# Side-chain chemistry of a minibinder for an HPr-rel-A system PqqD family protein

The site on this target, an HPr-rel-A system PqqD family protein from Alphaproteobacteria, mixes exposed phenylalanines, strand backbone, basic loop residues and a nonpolar patch among helices. A binder must cover the greasy surfaces without leaving nearby polar groups buried and unpaired. All structures here are computed, and each mutation's effect is deduced from a model's assessment of the interface, with nothing measured.

Target sequence: MSAPAQSVFSPTVDLSRLGSLAVSRNGFVFDPKSGQSFTVNATGLTTLELLQGGISAREIAMKLAEVYRVPLEIALGGVEGFLRQLARNLP

Starting 90-residue minibinder: SAAESARLEPAVDSAFRRFRSGEASYSDVAQEVFAAFETAVENGDEETQRYIFAQLRRARDESKDGEQLERLIRALEGLGSERESDLELN

Predicted structure:
């Protein structure tokens, strides 16, 4: 059994797609490929920047859990939810 | 700051020069110009903002990527507007 693709921490978003985004310090994001733009909140911006740097969703959740003093399980759910939202905005 | 503002026009010129020569892709130029425009907005540098738009419009009219550059122009016109976040991590 070899389904390493299921270890992808984003179901429909990969690093090359993220690397093409234009991201402002205020959370405004422009996607040159689709021509669409969207905004992210402060925690979402931190997460997006870490994803662009190649940091895994789990490591991001660990960092967020530490910074915001929440259980890791909660942070993991938050990052997973954010990744689903991100995928919907990056067709 | 004034030092950051003084560097914006050369950076913008470099991005468009590389785009015209084929050394930079549309995506690379979009990211670089977006960053420079954001800095110009933060600094209140309206002259650089107008310069960036002039360069984008020229590139739009001269390039096969005209529709993509038009979309970047429209995105920059919306930059800095306050609104609810579209994506949130709670």
């Amino acid at each position: 059994m070899s389904a390493p693709a299921q270890s992808v921490f984003s179901p429909t978003v990969d690093l090359s797609r993220l690397g093409s985004l234009a991201v402002s310090r205020n959370g405004f994001v422009f996607d040159p490929k689709s021509g669409q733009s969207f905004t992210v909140n402060a925690t979402g911006l931190t997460t997006l920047e870490l994803l662009q740097g190649g940091i895994s969703a789990r490591e991001i959740a660990m960092k967020l859990a530490e910074v915001y003093r929440v259980p890791l399980e909660i942070a993991l759910g938050g990052v997973e939810g954010f990744l689903r939202q991100l995928a919907r905005n990056l067709p | 700051s004034a030092a950051e503002s003084a560097r914006l026009e050369p950076a913008v010129d470099s991005a468009f020069r590389r785009f015209r020569s084929g050394e930079a892709s549309y995506s690379d130029v979009a990211q670089e110009v977006f960053a420079a425009f954001e800095t110009a907005v933060e600094n209140g540098d309206e002259e650089t903002q107008r310069y960036i738009f002039a360069q984008l419009r020229r590139a739009r009219d001269e390039s096969k990527d005209g529709e993509q550059l038009e979309r970047l122009i429209r995105a920059l016109e919306g930059l800095g507007s306050e609104r609810e976040s579209d994506l949130e991590l709670n």

Helices 2 and 4 of the binder face the target's strands and loops, while its C-terminal tail runs along target F38 to N41. Mutations are in the binder. Each trial is built on and compared with the current lead, initially the starting design, and mutations are kept only when they yield a new lead.

## Trial 1. A75G

A75G is predicted to impair binding severely. In helix 4, the methyl of binder A75 rests against target F30, and the variant cannot be placed reliably on the target. Glycine probably both removes that contact and loosens the helix.

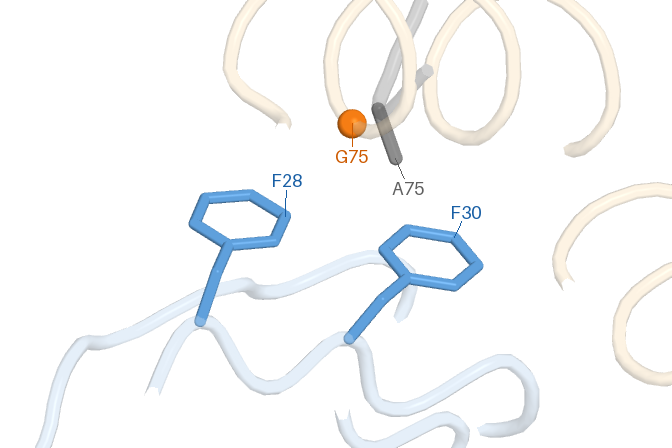
A75G beside target F28 and F30, with the old side chain gray, the new one orange and target residues blue. Dashes in these pictures mark polar contacts in a single prediction; some don't hold up in repeat predictions, and the text doesn't count them.

## Trial 2. D86H

With D86H, the design is less likely to bind, by the model. Binder D86, in the tail, touches target F38 and hydrogen-bonds to T39 through side chain and backbone. Histidine keeps a hydrogen bond to target T39 but loses the backbone pairing, which passes to binder S85. The bulkier ring seems to shift the tail's alignment.

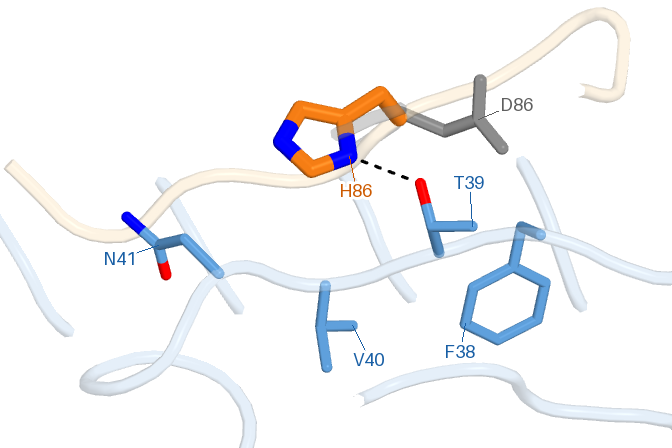
D86H with target F38, T39, V40 and N41.

## Trial 3. Y26I

The calculation disfavors Y26I. Both side chains at this helix 2 position touch target P32, but with isoleucine binder A30 leaves that proline and hydrogen bonds along the helix rearrange. A flat aromatic ring may seat the helix against proline better than a branched side chain does.

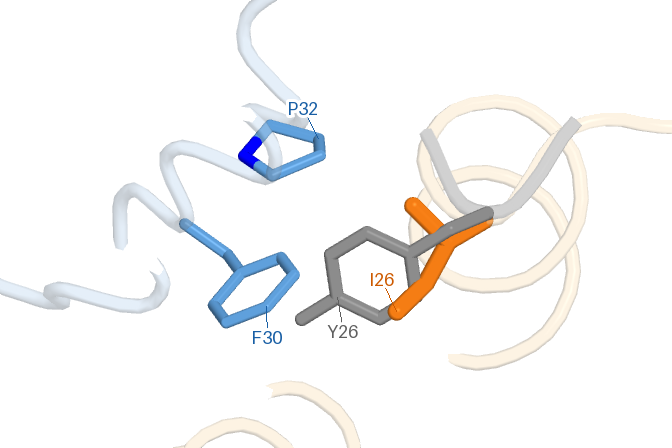
Y26I near target F30 and P32, with the old binder laid onto the new pose.

## Trial 4. E42Y

E42Y is expected to enhance affinity. Binder E42, in helix 2, forms a salt bridge with target R25. Tyrosine instead lies against the arginine, and binder E38 takes up the salt bridge. Target R25 thus has both an acidic partner and an aromatic neighbor, a plausible source of the gain. This variant becomes the current lead.

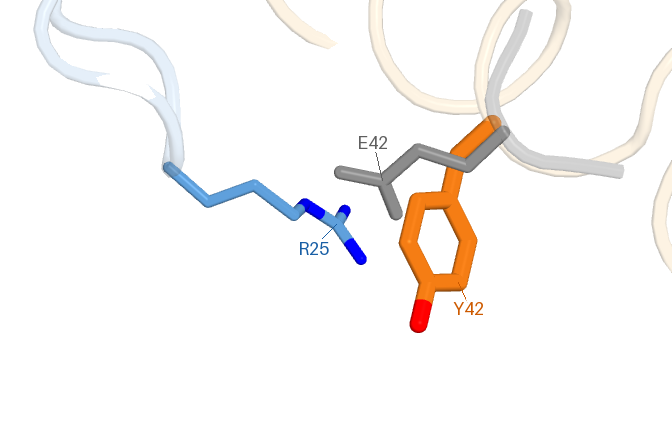
E42Y with target R25.

## Trial 5. Q31E

Q31E is strongly disfavored by the calculation. Binder Q31, in helix 2, hydrogen-bonds to the backbone of target G19, S20 and L21, and the variant has no dependable binding mode. The likely cost is a negative charge pressed against an uncharged stretch lined with backbone carbonyls.

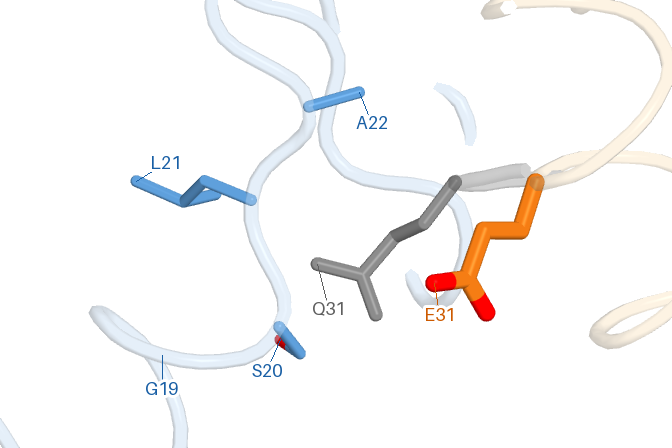
Q31E with target G19, S20, L21 and A22.

## Trial 6. A75F and L89Y

Together, A75F and L89Y make the design far less likely to bind, by the model. In the lead, binder A75 sits against target F28 and F30, while tail residue L89 nestles among target T43, T47, L64, G78, V79 and F82. The variant's placement is uncertain. Either ring could crowd its site, and their effects cannot be separated.

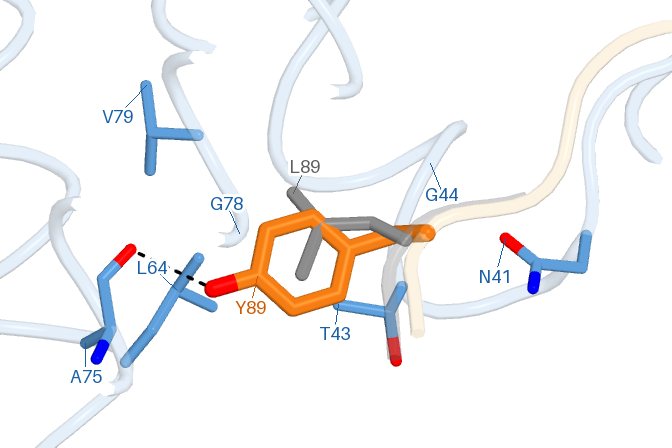
L89Y with target N41, T43, L64, G78 and V79.

## Trial 7. F34E and E38I

A large reduction in affinity is expected from F34E with E38I. In helix 2, binder F34 covers target A22, V23, S24, F28 and F30, while binder E38 engages the side chain and backbone of target R25. No trustworthy complex emerges. Charging a nonpolar contact and removing the arginine's acidic partner could each be responsible.

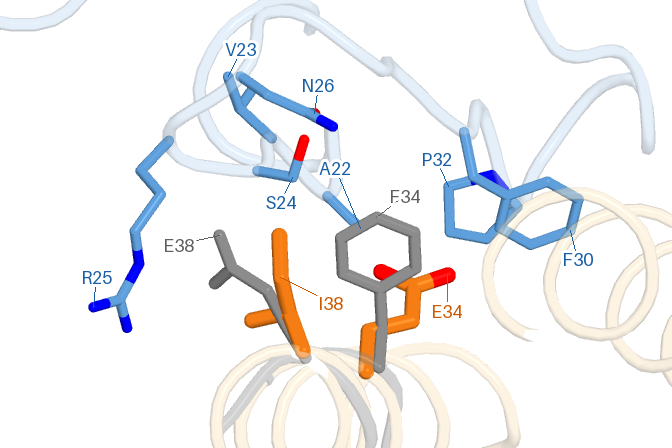
F34E and E38I near target A22 to N26 and F30, with the variant laid onto the earlier design's pose.

## Trial 8. L79F

L79F leaves predicted binding essentially unchanged. Binder L79, in the loop after helix 4, touches target F28. Phenylalanine also reaches target S24, while binder E38 loses some contact with target R25. The position appears to have room for a ring without benefiting from it.

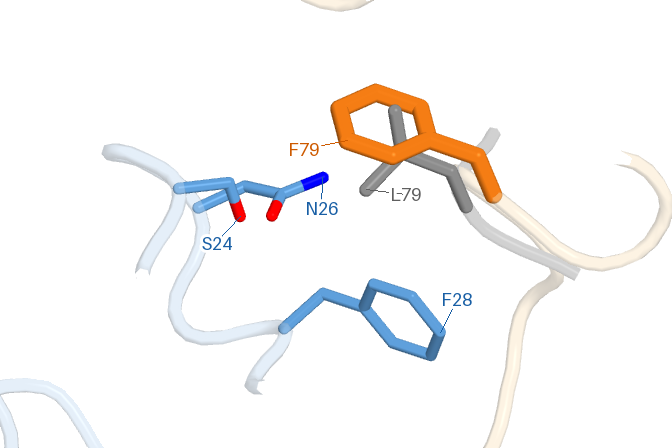
L79F with target S24, N26 and F28.

## Trial 9. E38L

The model predicts that E38L greatly impairs binding, and it finds no convincing arrangement of the partners. Leucine can reproduce neither the salt bridge from binder E38 to target R25 nor its hydrogen bond to that residue's backbone. Nonpolar bulk seems a poor substitute.

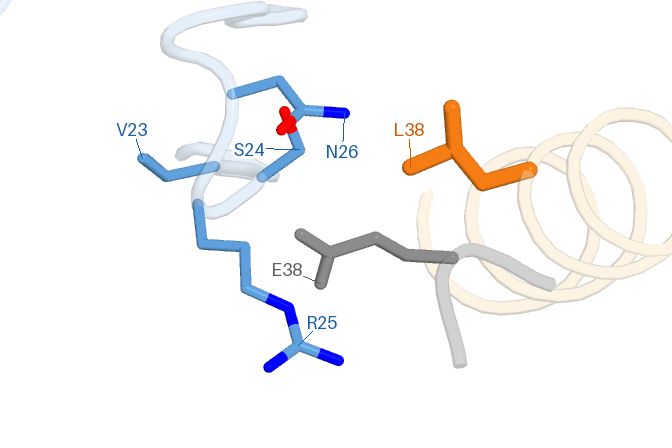
E38L with target V23, S24, R25 and N26.

## Trial 10. E38H

E38H is expected to reduce affinity sharply, and the binder's position is again uncertain. Histidine can form hydrogen bonds but has no negative charge to offer target R25, suggesting that polarity alone cannot replace the glutamate.

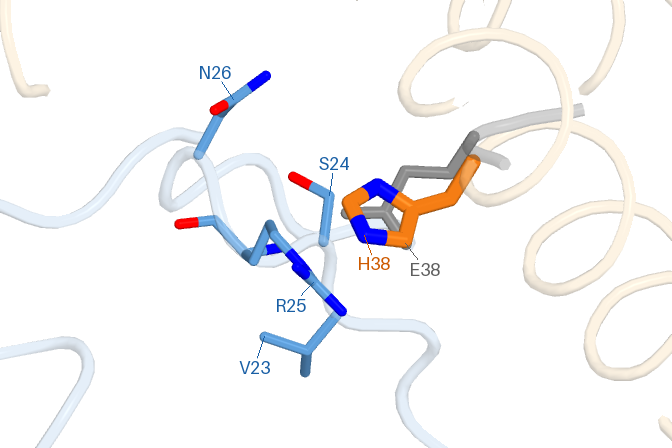
E38H with target V23, S24, R25 and N26.

## Trial 11. E38N and S85A

The calculation heavily disfavors E38N combined with S85A. Asparagine removes the charge facing target R25, and alanine removes a tail hydroxyl beside target N41. The variant does not dock convincingly. The earlier substitutions at binder position 38 point to the lost charge, although neither mutation is isolated here.

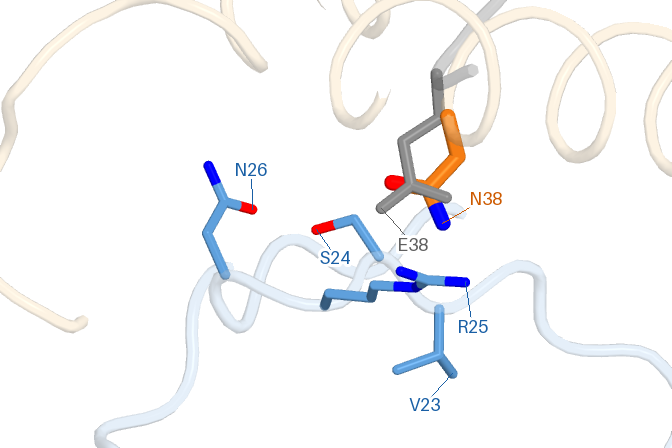
E38N with target V23, S24, R25 and N26.

## Trial 12. E38A and L89Q

With E38A and L89Q, binding becomes much less likely, by the model, and no reliable complex is obtained. Alanine cannot form the salt bridge to target R25, while glutamine brings a polar amide to the site lined by target L64, V79 and F82. The lost acid could suffice, so the cost of L89Q remains unknown.

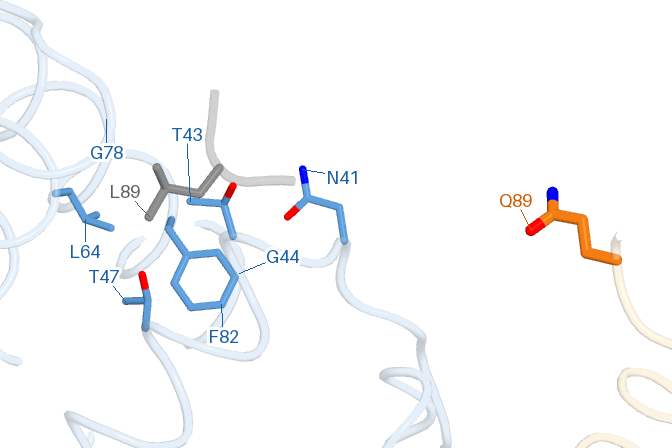
L89Q near target T43, T47, L64 and F82, with the variant laid onto the earlier design's pose.

## Trial 13. S27E and E38D

S27E with E38D is predicted to improve binding. In helix 2, binder S27 only grazes target P32, whereas glutamate contacts it more fully and forms a salt bridge with target K33. The shorter D38 preserves the salt bridge and backbone hydrogen bond to target R25, which also gains a hydrogen bond from binder T39. Pairing both basic residues may explain the gain, but neither mutation can be credited alone. Both enter the current lead.

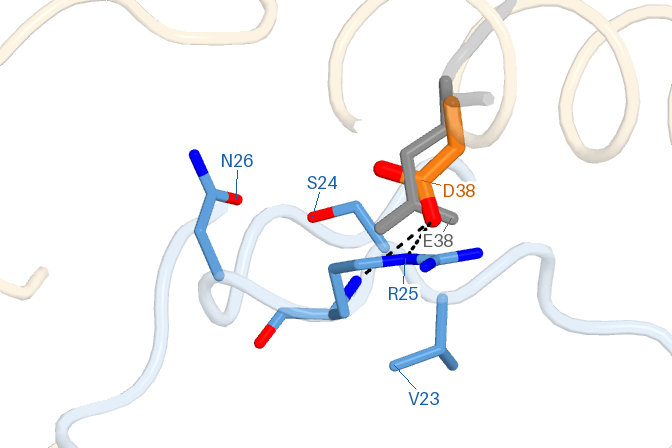
E38D with target V23, S24, R25 and N26.

## Trial 14. Y26M and F34M

Y26M and F34M together are expected to reduce affinity substantially. Binder M26 only brushes target P32, which tyrosine contacted fully. Binder M34 retains target A22 and S24 but loses V23, F28 and F30. Flexible methionines apparently cover these surfaces less well than rings, though each mutation's share is unresolved.

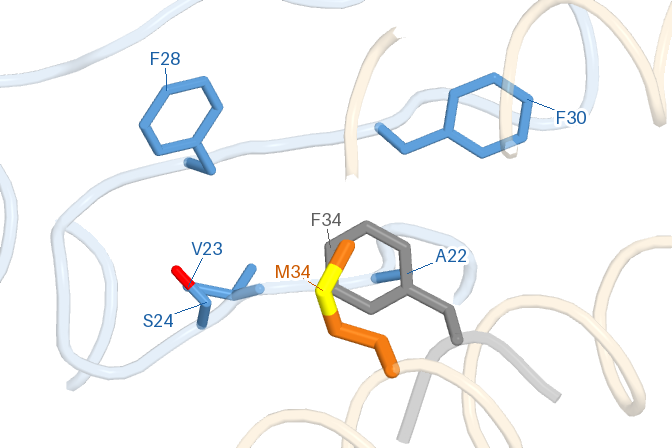
F34M with target A22, V23, S24, F28 and F30.

## Trial 15. L72Y

L72Y is predicted to impair binding greatly. Leucine and tyrosine at this helix 4 position both contact target F30, and the only contact lost is between binder L79 and target S24. That hardly explains so large an effect. A poorly accommodated hydroxyl is one possibility.

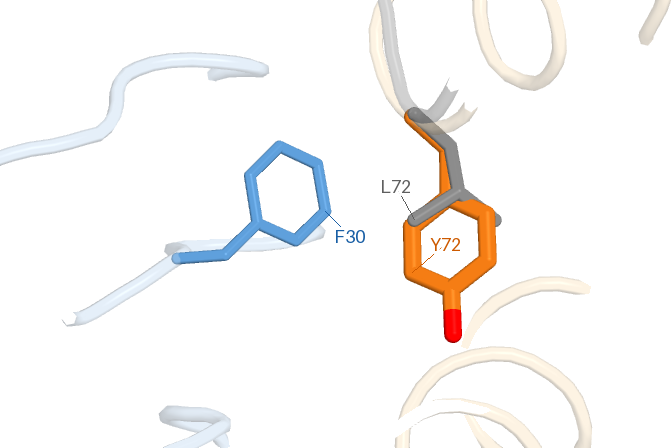
L72Y with target F30.

## Trial 16. Q31L

The calculation favors Q31L. Leucine gives up the glutamine's hydrogen bonds to the backbone of target G19, S20 and L21 and settles against target L21 and A22. Considered alongside Q31E, this suggests that the site rewards nonpolar contact and resists negative charge, while the hydrogen bonds are dispensable. The variant becomes the current lead.

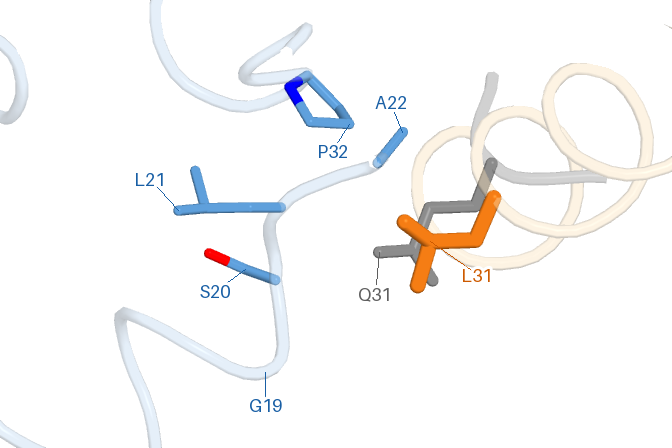
Q31L with target G19, S20, L21, A22 and P32.

## Trial 17. L72F and S85A

L72F with S85A is about as likely to bind as the current lead, by the model. Binder F72 maintains contact with target F30. Binder A85 stays against target V40 and N41 without the serine's hydrogen bond to the N41 backbone, and binder L31 loses touch with target L21. Unless the mutations offset each other, both are tolerated, which would implicate the hydroxyl in L72Y. Neither is kept.

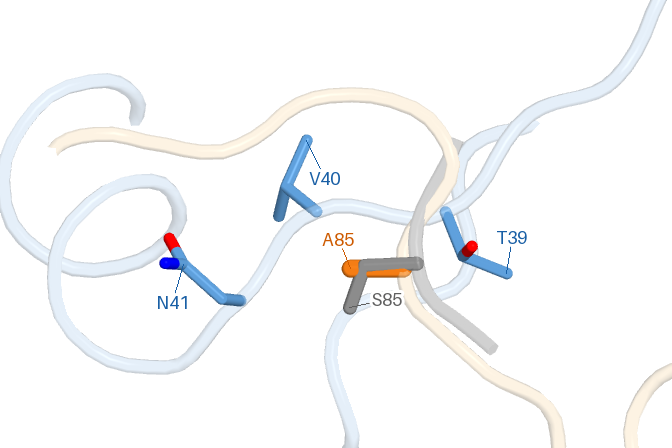
S85A with target T39, V40 and N41.

## Final design

The best design is that of trial 16, carrying S27E, Q31L, E38D and E42Y, all in helix 2. Its interface is modelled with confidence, and it is predicted to bind far better than the starting design.

Final sequence: SAAESARLEPAVDSAFRRFRSGEASYEDVALEVFAAFDTAVYNGDEETQRYIFAQLRRARDESKDGEQLERLIRALEGLGSERESDLELN

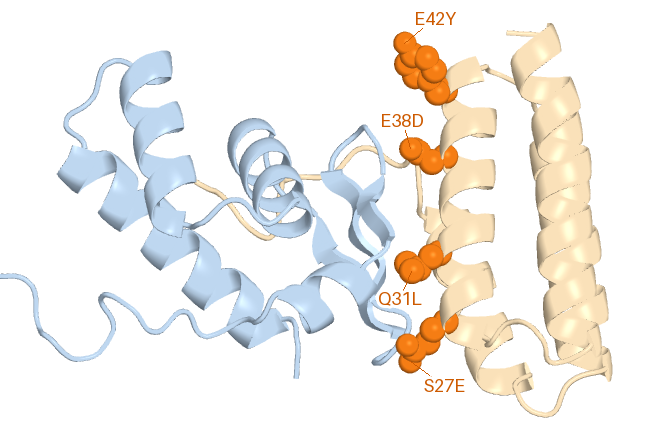
The final complex, with the target pale blue, the binder pale orange and side chains that differ from the start as orange spheres.

## What the target wants from a binder

The predictions most consistently favor an acid at binder position 38, facing target R25. Glutamate and aspartate both serve, and every variant lacking one is strongly disfavored. Tyrosine at binder position 42 is preferred to a second acid beside that arginine. Glutamate at binder position 27 can pair with target K33, although it is tested only alongside E38D.

Against target L21 and A22, the predictions favor leucine at binder position 31 and reject glutamate. Around target F28, F30 and P32, they support binder Y26, F34 and A75, with the evidence for F34 coming from paired mutations. Binder positions 72 and 79 appear to accept leucine or phenylalanine. Substitutions to avoid include isoleucine at 26, tyrosine at 72 and glycine at 75.

In the tail, the predictions favor aspartate over histidine at binder position 86, preserving the pairing with target T39. Binder L87 and L89 occupy the nonpolar surface around target F82 and are reasonable to retain, though L87 is never varied and L89 never alone.